# Designing an antibody against a Tautonia S30EA ribosomal protein

The starting design is an antibody Fv whose heavy chain rests on a largely hydrophobic patch of the target, while basic residues from both chains meet an acidic stretch beside it. The target is the sigma 54 modulation protein / S30EA ribosomal protein from Tautonia, possibly just one domain of it.

Target sequence: MRVVVRGVGVVVDRAIREHAGRRVGSALGRFGPRLGRVTLRLSIDGGSAVPGVRCGVTLGMPDGSVGVEDSGDEAFEAISRAVDRAGRALGREVDRRRAAI

Starting design: VH: QVQLVESGAEVKKPGSSVKVSCKASGGSFLGYATSWVRQAPGRGLEWMGRFNPLLDIPNYAQNFPGRVTITADKSTSTVYMELRSLTSDDTAVYYCARGDESPDLAVWGQGTMVTVSS VL: AIRMTQSPSTLSASVGDRVTITCRASQTISNRLAWYQQKPGKAPKLLIYDVSSLQSGVPSRFSGSGSGTEFTLTISSLQPDDFATYYCQQKDELLVITFGQGTRLEIK

Backbone model:
């Protein structure tokens, strides 16, 4: 599993990349054998009265991908919410494939 | 793992200003906003405002109209709070605080006592 | 601005007691609700975030619950180390943080 963090309109430093990597490992590590590239994209969320942070997560797999996004008022909050949502989305996708056998 | 260290205690006259610093070490500086919270002797906690270093924006409580400025220096991982037009009612301990792994105010500075007296 | 009102303002209790502190919001708030413990001369310590999530290193006798306008902090069996002042805190959609006025927990 490879974790990549990109910024659009915001600076992503080494400390953010390291923090994101730990969070992804904690939340998605149990799916490690299924996952290739995990991409996080941080951007400004201008959709509320106070600007926040948006985080998009793409989970690359051999047989497709799962994409989710979430937001927060801080970079870490946005990352944590999006990664947790990705884990739930992937768990549901795994369960759905088992049921379709 | 993150440590917040504030500048030393200050004694000020009414009408002057004070500027308190909060230096972060460890963790992500850009990943979290830093809040300033004060506490007058024997009183509760009062949030003053915050600064988000990723977005480069402050956010202020309404209780301090025009008197508070919160800034940051990203190169030193330091957040500053300046309180102007001091009165004796501003005598308090001033804390900086932010998240670390968990949300909300998980990590606090040691507090800076500011005493305003004639 | 959202006001947070704690009850009781002061609570006297004995070691071993079950203690409940209530925090009430002036309007419905999200689950961005936290609890802090503070001892004299010390900075506040985060106990619970997101209503019911226990901060790392906090004993399991602490728990939180609630939604909407009413939230509680419970200590299931009070210990000597738990005599302190407790604050609730919320963060609104404008990122304004508001603390309750505090509850002082005293030895009986």

Numbering is sequential along each chain. Antibody residues are marked heavy or light, and unmarked residues belong to the target. Heavy CDR-H1 lies along Asp13, Ile16, His19 and Phe76, while CDR-H2 covers Val10 and Pro51 through Val53. Heavy Arg50 pairs with Glu74, and light Arg32 and Lys91 with Asp73.

Every complex here is a computed model, so the binding outcomes are predictions rather than measurements. Each design is made from, and compared with, the template, meaning the leading design at that point. Mutations carry forward only when their design becomes the template.

## 1. Heavy L30V

Heavy Leu30, in CDR-H1, lies against Val11, Asp13 and Ile16. What happens when L30V shortens it?

The mutation is predicted to weaken binding greatly. Valine only grazes Asp13, and farther away heavy Ala33 loses its packing against Glu74 and the light-chain salt bridges rearrange. Valine probably lacks the reach to cover this patch.

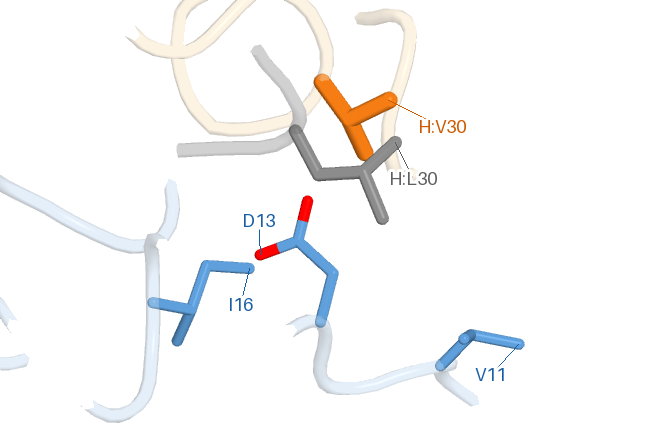
Heavy L30V is shown with Val11, Asp13 and Ile16, with the old side chain gray, the new one orange and target residues blue. Dashes in these pictures mark polar contacts in a single prediction; the text goes by what most predictions agree on, which may be fewer bonds.

## 2. Heavy Y32L

Heavy Tyr32, also in CDR-H1, hydrogen-bonds to His19 and leans on Phe76. How does Y32L, which removes the ring and hydroxyl, fare?

The calculation favors it, and it becomes the template. Leucine gives up the His19 bond but keeps Phe76 and adds contact with Glu74. A smaller side chain may settle more easily between these two.

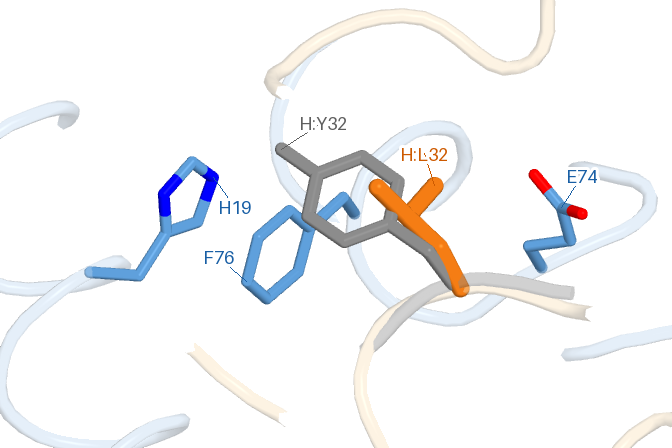
Heavy Y32L is shown with His19, Glu74 and Phe76.

## 3. Heavy L54F and light L94R

Heavy Leu54, in CDR-H2, touches Val10 and Val53, and light Leu94, in CDR-L3, touches Val50. What do heavy L54F and light L94R do together?

The pair is predicted to strengthen binding and gives the new template. Phenylalanine keeps both contacts and extends to Ile16, Leu42 and Ala75, while arginine just brushes Ala49 and Val50. Filling that hydrophobic pocket is the likelier explanation, though neither mutation is tested alone.

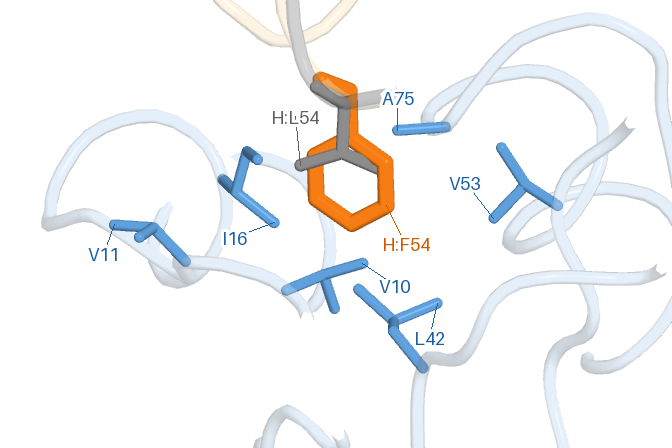
Heavy L54F is shown with Val10, Val11, Ile16, Leu42, Val53 and Ala75.

## 4. Heavy S28Y, L30W and D100V

In the template, heavy Ser28 meets Ala15 and Phe76, heavy Leu30 meets Asp13 and Ile16, and heavy Asp100 in CDR-H3 skims Phe76. How do S28Y, L30W and D100V change things?

This design is strongly disfavored by the calculation. Tyrosine trades Ala15 for a hydrogen bond to Arg22, tryptophan trades Ile16 for Val11, and valine still skims Phe76. The large rings may fit poorly against the helix bearing Ala15 and Ile16.

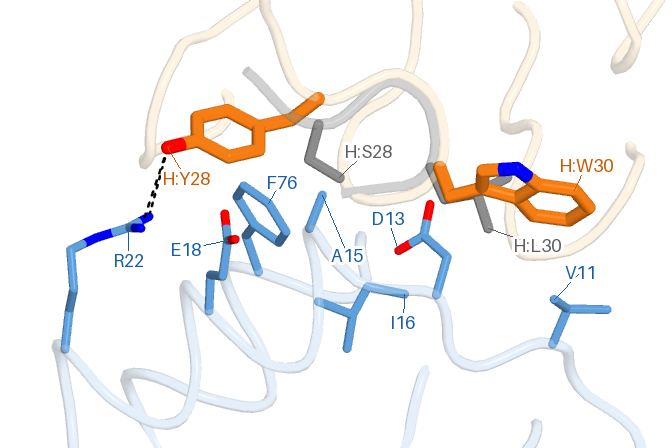
Heavy L30W and S28Y are shown with Val11, Asp13, Ala15, Ile16, Glu18, Arg22 and Phe76.

## 5. Heavy G31A and F54W, light L95V

Heavy Gly31 bonds backbone to backbone with Ala75 and Phe76, heavy Phe54 occupies the pocket, and light Leu95 rests on Val50 and Asp73. What follows from heavy G31A and F54W with light L95V?

Predicted binding weakens sharply. Alanine touches Ile16 and Phe76 but loses the Phe76 backbone bond, and tryptophan misses Ile16 and Ala75. Valine keeps the leucine's partners. Heavy Leu30 also slips off Asp13 and Ile16, suggesting that added bulk displaces the heavy loops.

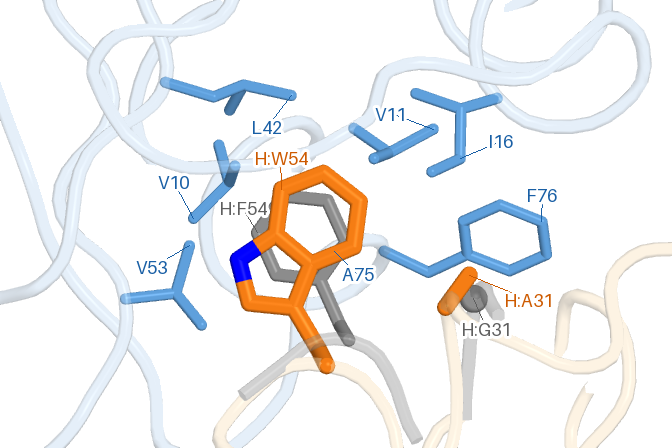
Heavy F54W and G31A are shown with Val10, Val11, Ile16, Leu42, Val53, Ala75 and Phe76.

## 6. Heavy A106S and light R94G

Heavy Ala106, in CDR-H3, has no lasting target contact, and light Arg94 only brushes Ala49 and Val50. What is the effect of heavy A106S with light R94G?

The calculation strongly disfavors the pair. Neither new residue holds a contact, and the antibody shifts on the target. Direct contacts explain little here, although glycine could loosen CDR-L3.

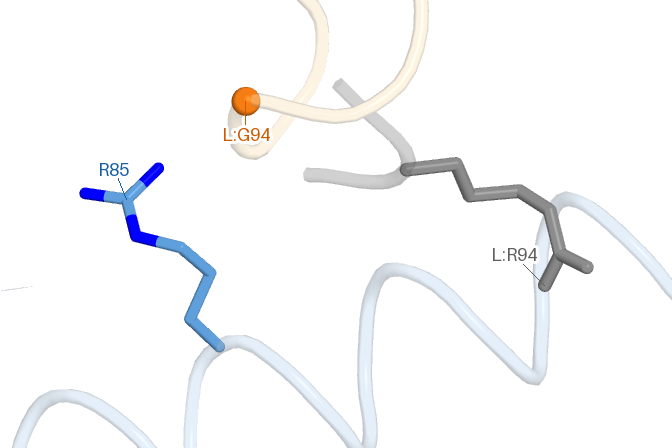
Light R94G is shown with Arg85, with the template laid onto the variant's pose.

## 7. Heavy L32N, N52D and E101G

Heavy Leu32 sits against Glu74 and Phe76, heavy Asn52 bonds to the Asp73 backbone, and heavy Glu101 forms a salt bridge with Arg22. Where do L32N, N52D and E101G lead?

Together they are predicted to strengthen binding, and this design takes over as template. Asparagine hydrogen-bonds to Glu74 while keeping Phe76, and heavy Pro103 gains contact with Glu74. The aspartate and glycine make only faint contacts. Heavy Gly31 loses its Ala75 bond, and light Arg32 leaves both Glu77 and the like-charged Arg81. A better fit around Glu74 may outweigh the lost bonds, but no single mutation can be credited.

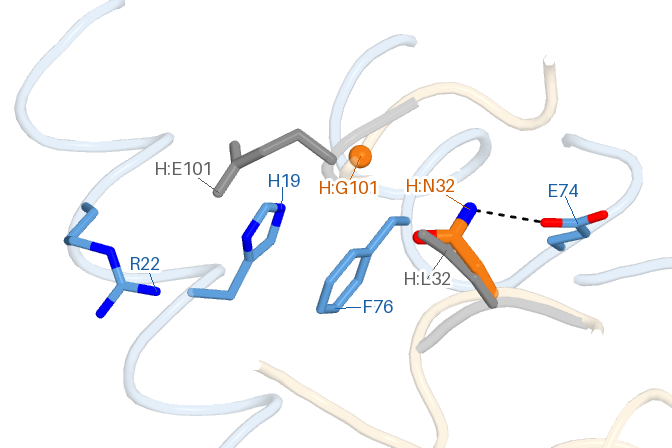
Heavy L32N and E101G are shown with His19, Arg22, Glu74 and Phe76.

## 8. Heavy L30I and G101S, light E93K

Heavy Leu30 contacts Asp13 and Ile16, heavy Gly101 skirts His19, Phe76 and Glu77, and light Glu93 skirts Ala49 and Val50. How does the template respond to heavy L30I and G101S with light E93K?

The design is disfavored by the calculation. Isoleucine keeps the leucine's partners, and the serine and lysine stay marginal, so the contacts offer no clear cause.

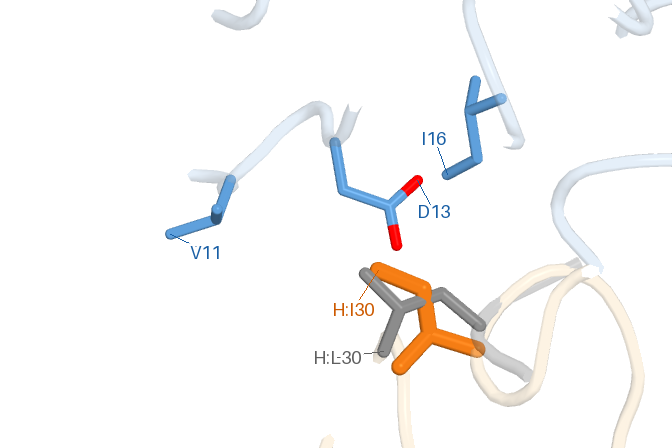
Heavy L30I is shown with Val11, Asp13 and Ile16.

## 9. Heavy R50H, L55F and I57Y

In CDR-H2, heavy Arg50 pairs with Glu74, heavy Leu55 covers Ile44, Gly52 and Val53, and heavy Ile57 touches Pro51. What comes of the rings introduced by R50H, L55F and I57Y?

They are predicted to weaken binding greatly, and the model finds no dependable placement for the antibody. Losing the arginine's charge is one plausible cause, and crowding near Pro51 and Gly52 another.

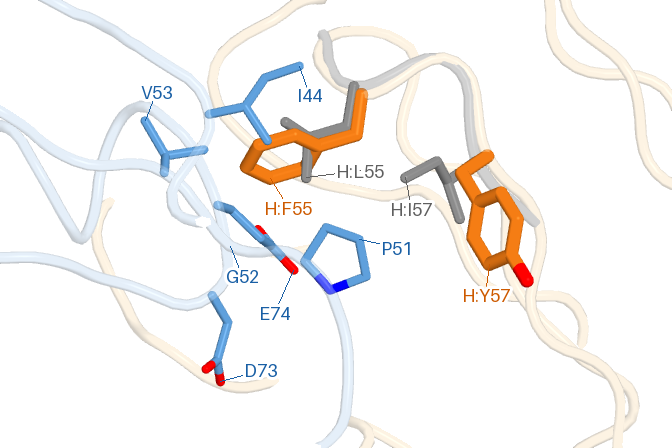
Heavy L55F and I57Y are laid onto the template's pose with Ile44, Pro51, Gly52, Val53, Asp73 and Glu74.

## 10. Heavy D52K and F54V, light K91I

Heavy Asp52 lies at the edge of Asp73 and Glu74, heavy Phe54 fills the pocket, and light Lys91 pairs with Asp73. What results from heavy D52K and F54V with light K91I?

The calculation comes down heavily against this design and leaves its position uncertain. Valine probably underfills the pocket, and isoleucine cannot form the salt bridge. Any benefit from lysine near the acidic residues is hidden.

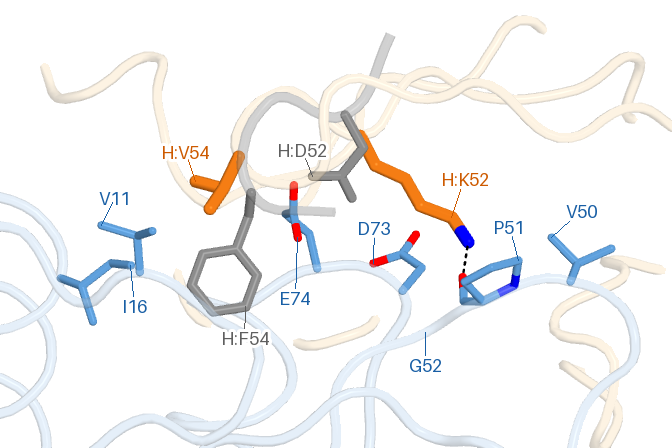
Heavy F54V and D52K are shown with Val11, Ile16, Val50, Pro51, Gly52, Asp73 and Glu74.

## 11. Heavy A33V, L55P and G101D

Heavy Ala33 nestles against Glu74 and bonds to it through its backbone, heavy Leu55 covers Ile44, Gly52 and Val53, and heavy Gly101 lies near Glu77. How do A33V, L55P and G101D fare?

Binding is predicted to be much weaker, with no reliable arrangement of the complex. Valine could crowd Glu74, proline could distort CDR-H2, and aspartate could repel Glu77, but these effects cannot be separated.

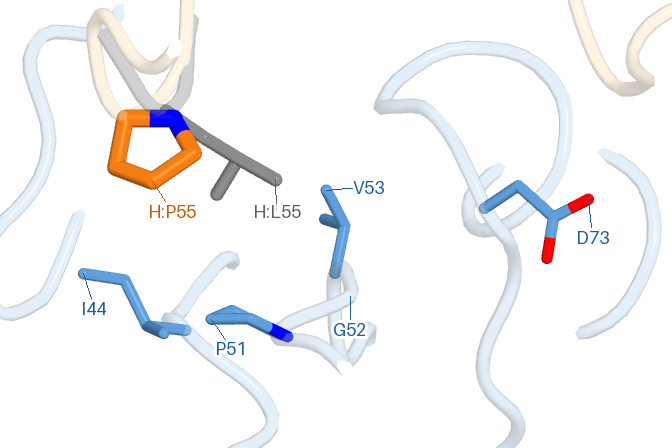
Heavy L55P is laid onto the template's pose with Ile44, Pro51, Gly52, Val53 and Asp73.

## 12. Heavy S28K

Heavy Ser28 touches Ala15 and Phe76. What does the long, charged side chain of S28K do here?

Predicted binding is essentially unchanged, and the template stays. Lysine keeps Phe76, loses Ala15 and finds no salt bridge. This position seems able to accommodate a flexible side chain.

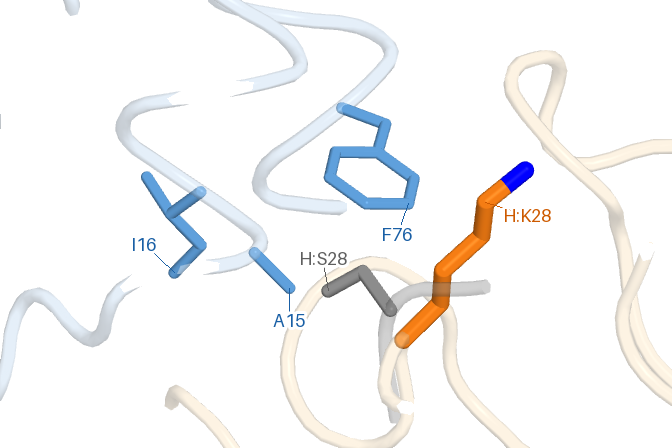
Heavy S28K is shown with Ala15, Ile16 and Phe76.

## 13. Heavy G31W

Heavy Gly31 holds Phe76 through a backbone hydrogen bond. What happens when G31W adds a large ring?

The mutation is strongly disfavored by the calculation. Tryptophan keeps the bond and reaches His19, Ala75, Phe76 and Ile79. However, heavy Ser28 loses Phe76, and heavy Arg50 and Pro103 lose Glu74, which pairs with light Lys91 instead. The ring probably wins its contacts by pushing the heavy chain out of place.

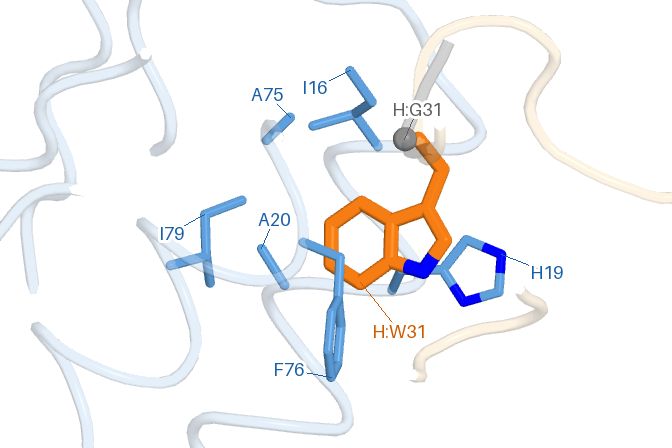
Heavy G31W is shown with Ile16, His19, Ala20, Ala75, Phe76 and Ile79.

## 14. Heavy S28V and G31L, light R32P

Heavy Ser28 and Gly31 both meet Phe76, while light Arg32, in CDR-L1, pairs with Asp73. Where do heavy S28V and G31L with light R32P leave the design?

Predicted binding falls steeply, and the model cannot place the antibody with assurance. Leucine may crowd the close approach to Phe76, and proline removes a charged partner for Asp73.

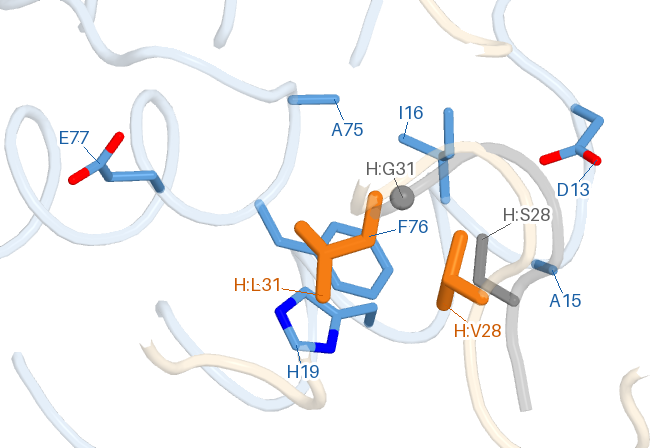
Heavy G31L and S28V are laid onto the template's pose with Asp13, Ala15, Ile16, His19, Ala75, Phe76 and Glu77.

## 15. Heavy R50H

Heavy Arg50 forms a salt bridge with Glu74. What does R50H do alone?

The calculation strongly disfavors it, and no trustworthy binding position emerges. Histidine is shorter and mostly neutral, so it probably cannot sustain the bridge. This mutation could by itself account for the outcome of design 9.

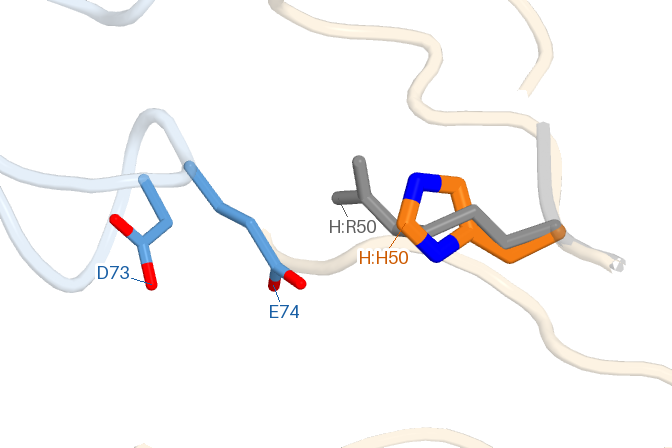
Heavy R50H is laid onto the template's pose with Asp73 and Glu74.

## 16. Heavy G31M

Heavy Gly31 has only its backbone bond to Phe76. How does the flexible side chain of G31M compare?

It is predicted to weaken binding, though less than tryptophan. Methionine keeps the bond and touches Ile16, His19 and Phe76, but heavy Ser28 loses Phe76 and heavy Pro103 loses Glu74 and Glu77. Flexibility may ease the crowding without removing it.

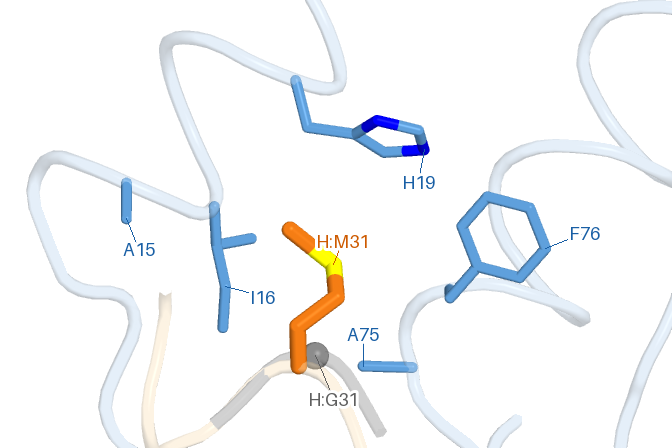
Heavy G31M is shown with Ala15, Ile16, His19, Ala75 and Phe76.

## 17. Heavy G31S and N32K

Beside heavy Gly31 and its Phe76 bond, heavy Asn32 bonds to Glu74 and leans on Phe76. What do G31S and N32K do together?

The pair is heavily disfavored by the calculation. Lysine makes a salt bridge with Glu74, and both new residues touch Phe76. Yet the backbone bond disappears, and heavy Pro103 leaves Glu74 and Glu77. The new bridge apparently cannot repay the looser fit.

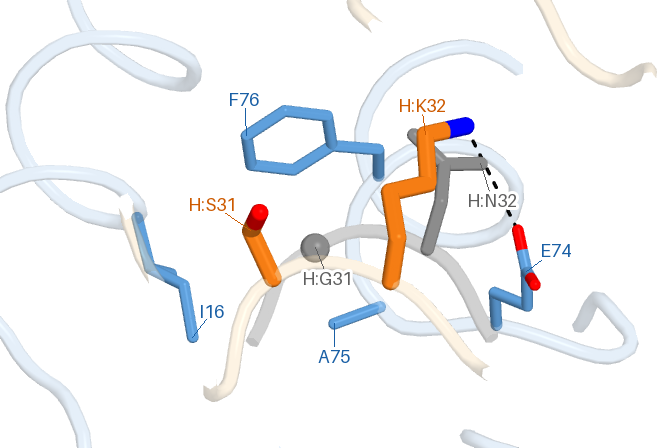
Heavy G31S and N32K are shown with Ile16, Glu74, Ala75 and Phe76.

## 18. Heavy L30M and G31R

Heavy Leu30 rests on Asp13 and Ile16, next to the bond from heavy Gly31 to Phe76. What is the effect of L30M with G31R?

They are predicted to weaken binding greatly, leaving the antibody's placement in doubt. Arginine likely brings bulk and charge into a tight, largely hydrophobic space, though methionine may contribute.

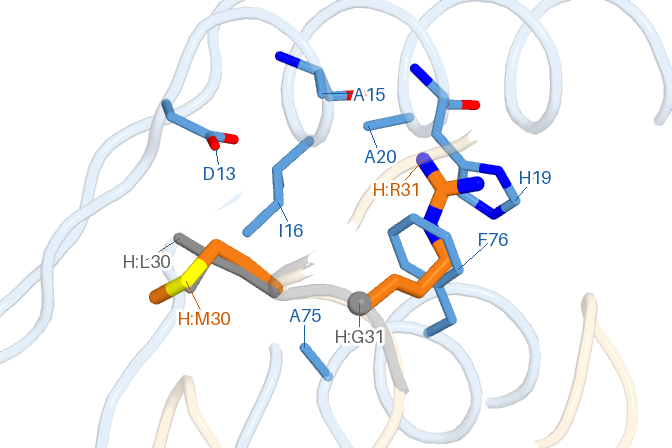
Heavy G31R and L30M are laid onto the template's pose with Asp13, Ala15, Ile16, His19, Ala20, Ala75 and Phe76.

## The final design

Design 7 is the best overall. Relative to the start, it carries heavy Y32N, N52D, L54F and E101G and light L94R. It is predicted to bind far more strongly, and its interface is modeled with confidence.

Final design: VH: QVQLVESGAEVKKPGSSVKVSCKASGGSFLGNATSWVRQAPGRGLEWMGRFDPFLDIPNYAQNFPGRVTITADKSTSTVYMELRSLTSDDTAVYYCARGDGSPDLAVWGQGTMVTVSS VL: AIRMTQSPSTLSASVGDRVTITCRASQTISNRLAWYQQKPGKAPKLLIYDVSSLQSGVPSRFSGSGSGTEFTLTISSLQPDDFATYYCQQKDERLVITFGQGTRLEIK

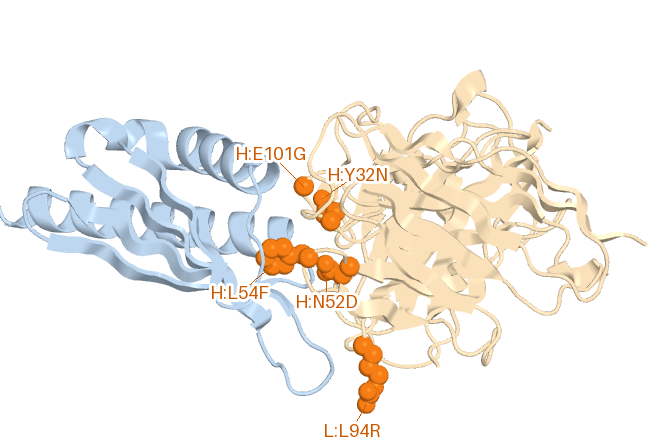
The final complex is shown with the target pale blue, the binder pale orange and side chains that differ from the start as orange spheres.

## What this target wants from a binder

On the hydrophobic side, the predictions favor phenylalanine at heavy 54, in the pocket of Val10, Ile16, Leu42, Val53 and Ala75, and leucine at heavy 30, against Ile16. Heavy Leu55 and Ile57 extend this surface, though they are only varied alongside other mutations.

Near Phe76, the predictions favor glycine at heavy 31, since every design replacing it is disfavored. Heavy 32 does well with a medium-sized, uncharged side chain, such as leucine or the asparagine that bonds to Glu74. Heavy 28 accepts serine or lysine.

On the acidic side, the predictions favor arginine at heavy 50 for Glu74, with heavy Ala33 and Pro103 fitting closely around the same residue. Light Arg32 and Lys91 supply positive charge for Asp73, though neither is tested alone.

The calculations argue against shortening heavy Leu30, removing these salt bridges or adding bulk at heavy 31. Extra contacts at one position tend to be disfavored when they pull neighboring residues off the target.